# Editing a minibinder against a conserved alphaproteobacterial protein

A lone arginine supplies the only positive charge in a largely helical, mostly hydrophobic site on the target, a conserved protein from Alphaproteobacteria. The binder is a 63-residue minibinder with two helices.

Target sequence: MDGMTLNDFILQEPIWLRSWLFWLMFINTASILFAFTRQEAHWVLTAWLANLLFMPMLFAEFGYTRILGLSHIVFWTPLLVYLWRRRAGIELRSISGAYLWALFASNGLSLVIDYIDLARYLAGDGALT

Starting binder: FRRMMKRQLRANQEELQRMKAKLQELIDNAQTPEDIREVVDYAIMQGFLEFQIAVYQVALGEY

All structures and outcomes here are computed, and none has been checked by experiment. Each step edits the running best, initially the starting binder, and only improvements are carried forward.

## Step 1: M45Y+F48I

On the binder's second helix, Met45 touches target Asn7, Ile10, Leu11 and Phe22, while Phe48 meets target Met25, Trp48 and Leu52. Does M45Y+F48I hurt or help predicted binding?

Result: It hurts greatly. The variant cannot be placed reliably. Tyrosine may crowd the space that flexible methionine fills, but either edit could be responsible.

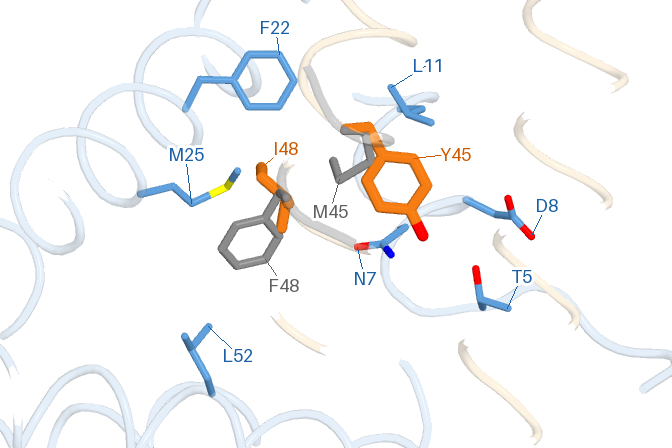
M45Y+F48I overlaid on the earlier pose near target Leu11, Phe22 and Met25, with old side chains gray, new ones orange and target residues blue. These views use one predicted model apiece and draw its polar contacts as dashes; the text counts only contacts that most of the models share.

## Step 2: V40I+V55T

In the same binder helix, Val40 has no steady contact and Val55 rests against target Leu49 and Leu53. What does V40I+V55T do to predicted affinity?

Result: It reduces it. The binder shifts, its Thr55 hydrogen-bonding to target Trp48 while its Arg37 leaves target Ile15 and Ser19. The shift may cost more than the new bond returns.

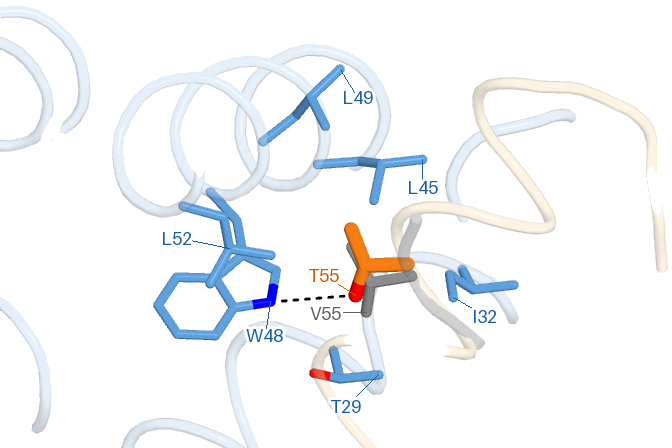
V55T near target Trp48, Leu49 and Leu52, with the old binder overlaid on the new pose.

## Step 3: V55E+A59E

Binder Val55 and Ala59 both touch target Leu53. Would one expect V55E+A59E to bind less well than the running best?

Result: Yes, far weaker binding is expected. No dependable pose emerges, probably because charged glutamates are costly to bury against leucines.

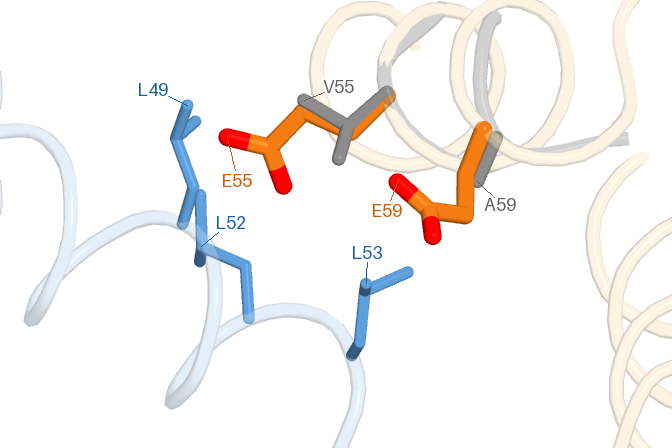
V55E+A59E overlaid on the earlier pose beside target Leu49, Leu52 and Leu53.

## Step 4: F1Y

Phe1, in the binder's opening loop, leans on target Met57. Is the binder improved by F1Y?

Result: It appears not; predicted binding worsens sharply. The binder's placement becomes uncertain, and the contacts do not explain why an added hydroxyl costs so much.

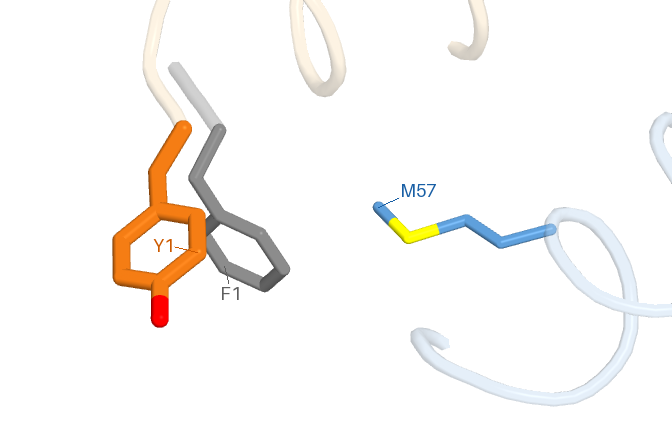
F1Y overlaid on the earlier pose beside target Met57.

## Step 5: A11D+Y42L

Binder Ala11, on the first helix, lacks a steady partner, while binder Tyr42 touches target Leu11. Is A11D+Y42L predicted to bind more strongly?

Result: No, it is predicted to bind more weakly, with no settled pose. Either the lost ring or the added charge could be the cause.

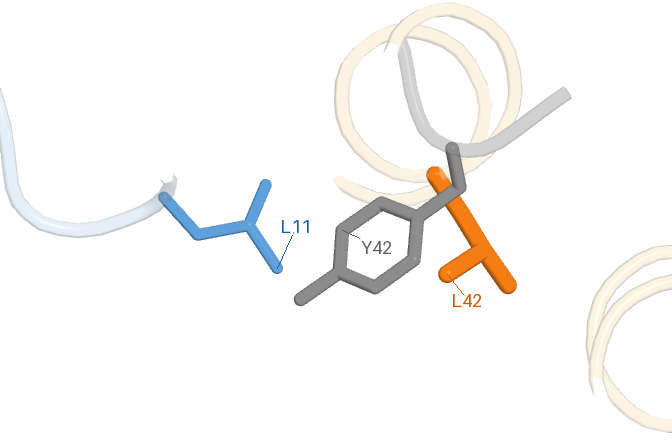
Y42L beside target Leu11.

## Step 6: N12H+D41F

Binder Asn12 has no steady contact; binder Asp41 forms a salt bridge with the target's Arg18 and touches its Phe22. Does N12H+D41F hurt or help predicted binding?

Result: It helps, and both edits join the running best. Binder His12 reaches target Pro56, and binder Phe41 lies against target Ile15, Arg18 and Phe22. Arginine's long, flat-ended side chain can support a ring, so packing may outweigh the lost salt bridge, though this step cannot separate the edits.

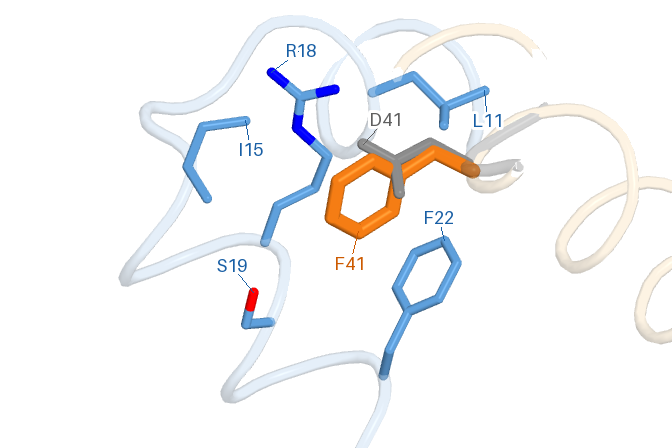
D41F among target Ile15, Arg18 and Phe22.

## Step 7: E15D+F41D

Binder Glu15 hydrogen-bonds to target Thr5 and Asn7, and binder Phe41 covers target Ile15, Arg18 and Phe22. What does E15D+F41D do to predicted affinity?

Result: It reduces it. Binder Asp41 regains the salt bridge but gives up the ring's broader packing, and the shorter Asp15 loses the hydrogen bond to target Thr5. Both losses may matter.

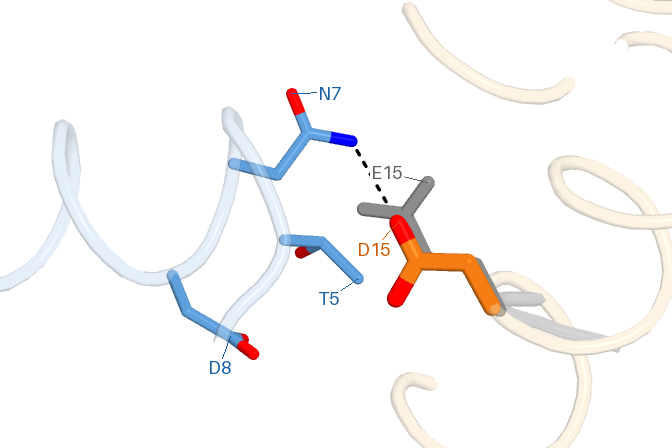
E15D beside target Thr5, Asn7 and Asp8.

## Step 8: Q8S

Gln8, on the binder's first helix, rests on target Pro56. Would one expect Q8S to bind less well than the running best?

Result: Yes, weaker binding is expected. Serine only grazes the proline, suggesting that this position needs a longer side chain. Binder Phe41 also loses touch with target Ile15.

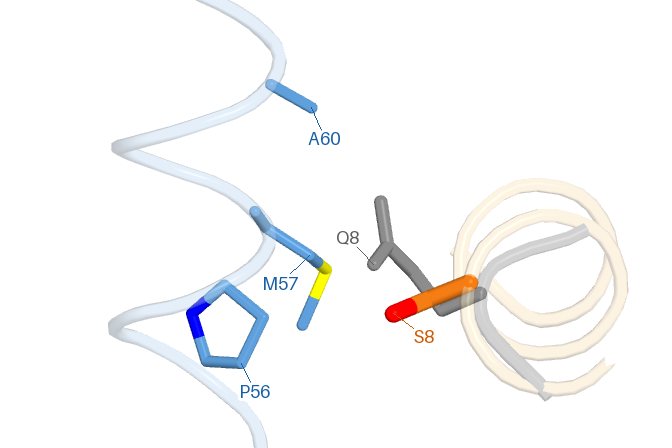
Q8S near target Pro56, Met57 and Ala60.

## Step 9: F48H

Binder Phe48 sits among target Met25, Trp48 and Leu52. Is the binder improved by F48H?

Result: It appears so; predicted binding improves, and the edit is kept. Of those partners, histidine retains only Met25, while binder Phe51 trades target Thr29 for Leu49. A smaller, more polar ring may let its neighbors settle, but the contacts alone do not explain the gain.

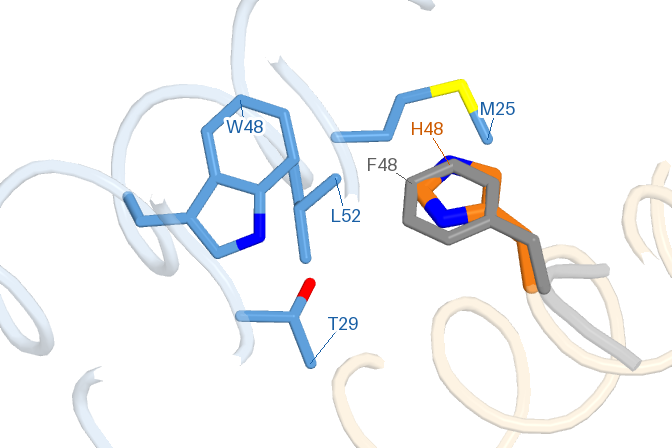
F48H among target Met25, Thr29, Trp48 and Leu52.

## Step 10: M19Y

Binder Met19, on the first helix, just brushes target Asn7 and Leu11. Is M19Y predicted to bind more strongly?

Result: No, it appears comparable and is not kept. The tyrosine hydrogen-bonds to target Asp8 and meets target Leu11, and the binder's own Arg18 also pairs with that aspartate. These polar contacts may merely repay the cost of displacing water.

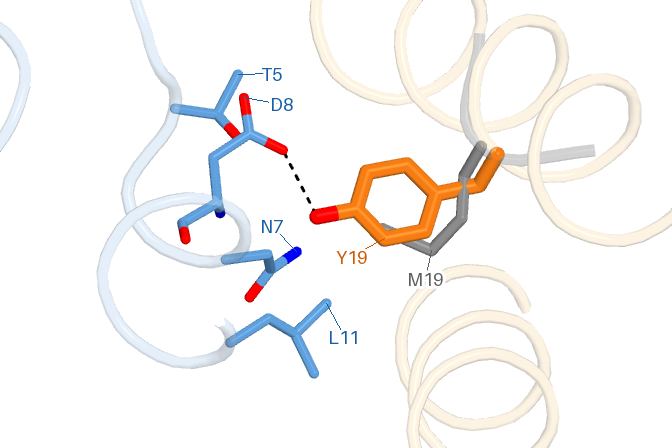
M19Y near target Asn7, Asp8 and Leu11.

## Step 11: E15Q+R37L

Binder Glu15 bonds to target Thr5 and Asn7, close to the like-charged Asp8, and binder Arg37 touches target Ile15. Does E15Q+R37L hurt or help predicted binding?

Result: It hurts badly. Leucine preserves the isoleucine contact, but glutamine drops the hydrogen bonds, and binder Glu38 loses its salt bridge to target Arg18. These losses seem to outweigh any relief of repulsion.

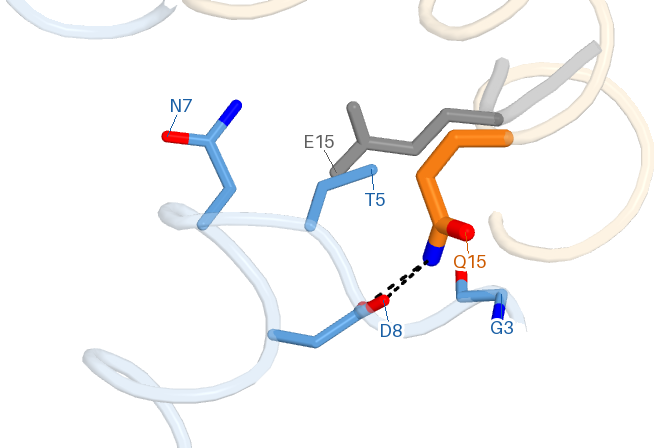
E15Q beside target Thr5, Asn7 and Asp8.

## Step 12: R37E+E38D

Binder Arg37 touches target Ile15, and binder Glu38 pairs with target Arg18. What does R37E+E38D do to predicted affinity?

Result: It leaves it about the same, so the running best stands. Binder Glu37 still meets the isoleucine, while Asp38 scarcely reaches the arginine. The salt bridge may be dispensable, or the added negative charge may compensate.

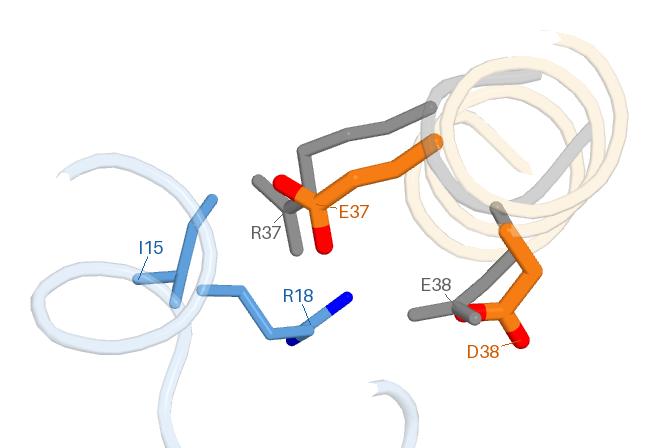
R37E+E38D beside target Ile15 and Arg18.

## Step 13: F41S+Y63A

Binder Phe41 lies against target Ile15, Arg18 and Phe22; the binder's terminal Tyr63 has no steady partner. Would one expect F41S+Y63A to bind less well?

Result: Yes, weaker binding is expected. Serine hydrogen-bonds to target Arg18 and still touches Phe22, but covers less surface. That is the likelier cause, although Y63A is not tested alone.

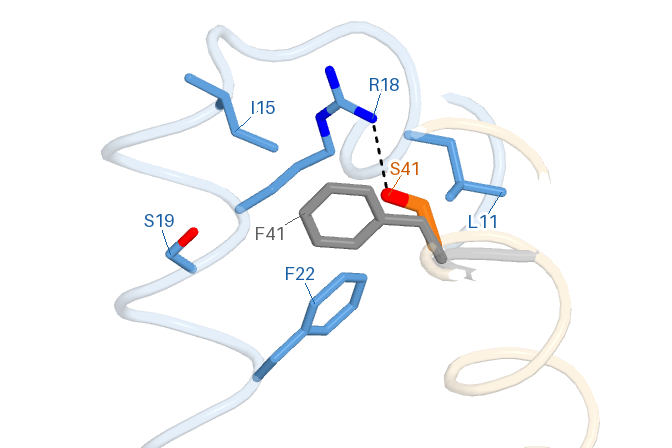
F41S among target Ile15, Arg18 and Phe22.

## Step 14: Q52Y

Binder Gln52, on the second helix, lightly contacts target Asn7, Leu52 and Pro56. Is the binder improved by Q52Y?

Result: It appears not; predicted binding becomes much worse. Tyrosine settles against target Leu52, but binder Phe1 leaves target Met57, and binder Gln8 and His12 leave target Pro56. The bulky ring may wedge the first helix away.

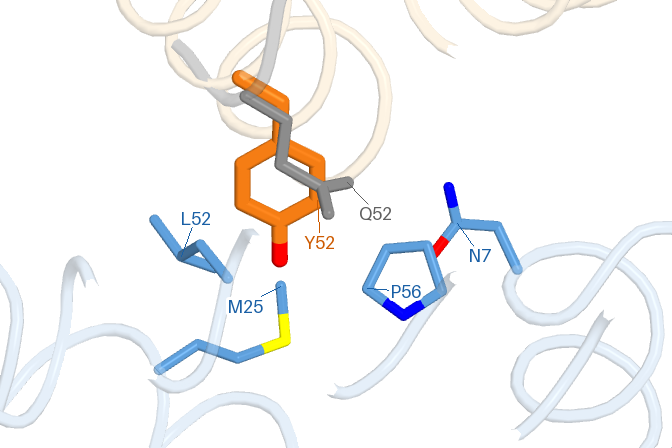
Q52Y near target Asn7, Leu52 and Pro56.

## Step 15: I44W

Binder Ile44 rests on target Phe22. Is I44W predicted to bind more strongly?

Result: No, it is predicted to bind more weakly. Tryptophan keeps that partner and adds target Phe26, so lost contacts are no explanation. Its bulk may fit awkwardly.

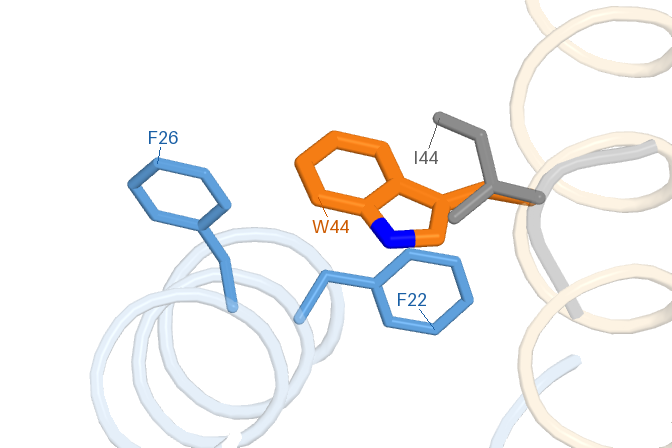
I44W beside target Phe22 and Phe26.

## Step 16: E15S

Binder Glu15 both lies against and hydrogen-bonds to target Thr5 and Asn7. Does E15S hurt or help predicted binding?

Result: It hurts. Serine bonds to target Asp8 instead, and binder Arg18 gains links to target Gly3 and Asp8. This isolated edit suggests that glutamate's reach to its original partners is worth more.

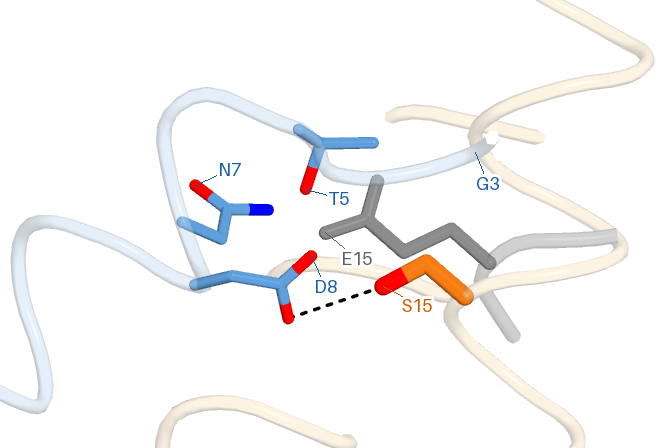
E15S near target Gly3, Thr5, Asn7 and Asp8.

## Step 17: R3H+V55T

Binder Arg3 has no steady contact, and binder Val55 touches target Leu49 and Leu53. What does R3H+V55T do to predicted affinity?

Result: It raises it, and both edits are carried forward. Threonine, shaped like valine, keeps both leucines, while binder Phe51 regains target Thr29 and binder Gln52 bonds to target Asn7. V55T accompanies a loss in step 2, so the companion edit or the surrounding sequence probably matters.

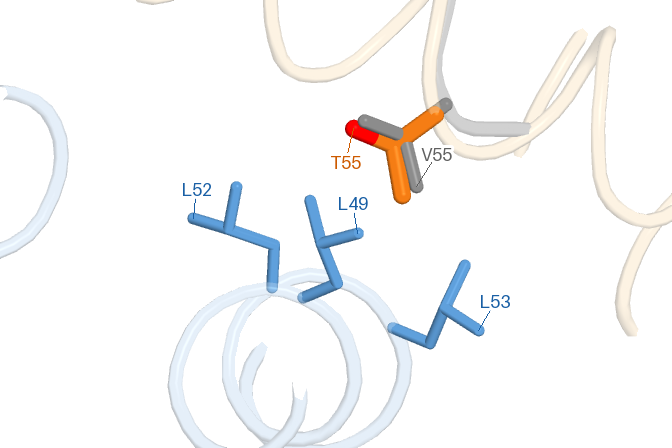
V55T beside target Leu49, Leu52 and Leu53.

## Step 18: E15D+F41Y

Binder Glu15 bonds to target Thr5 and Asn7, and binder Phe41 meets target Arg18 and Phe22. Would one expect E15D+F41Y to bind less well?

Result: Yes, weaker binding is expected. Tyrosine keeps the ring's contacts and adds a hydrogen bond to target Ser19, but aspartate loses the bond to target Asn7. The shortened acid is a plausible, unproven cause.

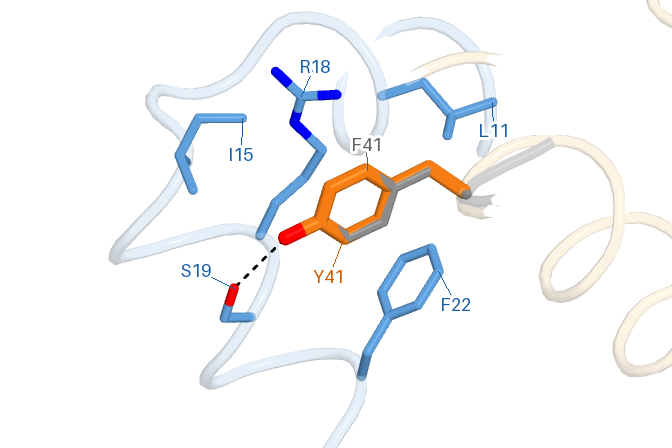
F41Y near target Arg18, Ser19 and Phe22.

## The overall best design

The design from step 17 carries R3H+N12H+D41F+F48H+V55T and is predicted to bind far better than the start, with a confidently modelled interface.

Final binder: FRHMMKRQLRAHQEELQRMKAKLQELIDNAQTPEDIREVVFYAIMQGHLEFQIATYQVALGEY

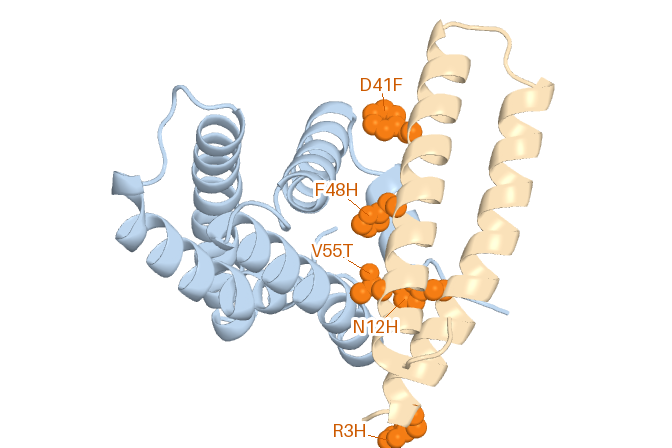
The final complex, with the target pale blue, the binder pale orange and side chains that differ from the start as orange spheres.

## What does this target want from a binder?

The predictions favor a mostly hydrophobic second helix. Binder Phe41 covers target Arg18 and Phe22, with binder Tyr42, Ile44 and Met45 filling in around target Leu11 and Phe22. Farther along, binder Phe51, Thr55, Tyr56 and Ala59 cover the target's leucine patch. Histidine is preferred to phenylalanine at binder position 48.

On the first helix, they favor polar side chains with reach: binder Gln8 and His12 at target Pro56, and binder Glu15 bonding to target Thr5 and Asn7.

They disfavor acids facing the leucine patch, bulky rings at binder positions 44 and 52, tyrosine at 1, and shorter side chains at 8, 15 and probably 41. Extra hydrogen bonds or salt bridges do not by themselves bring better predicted binding.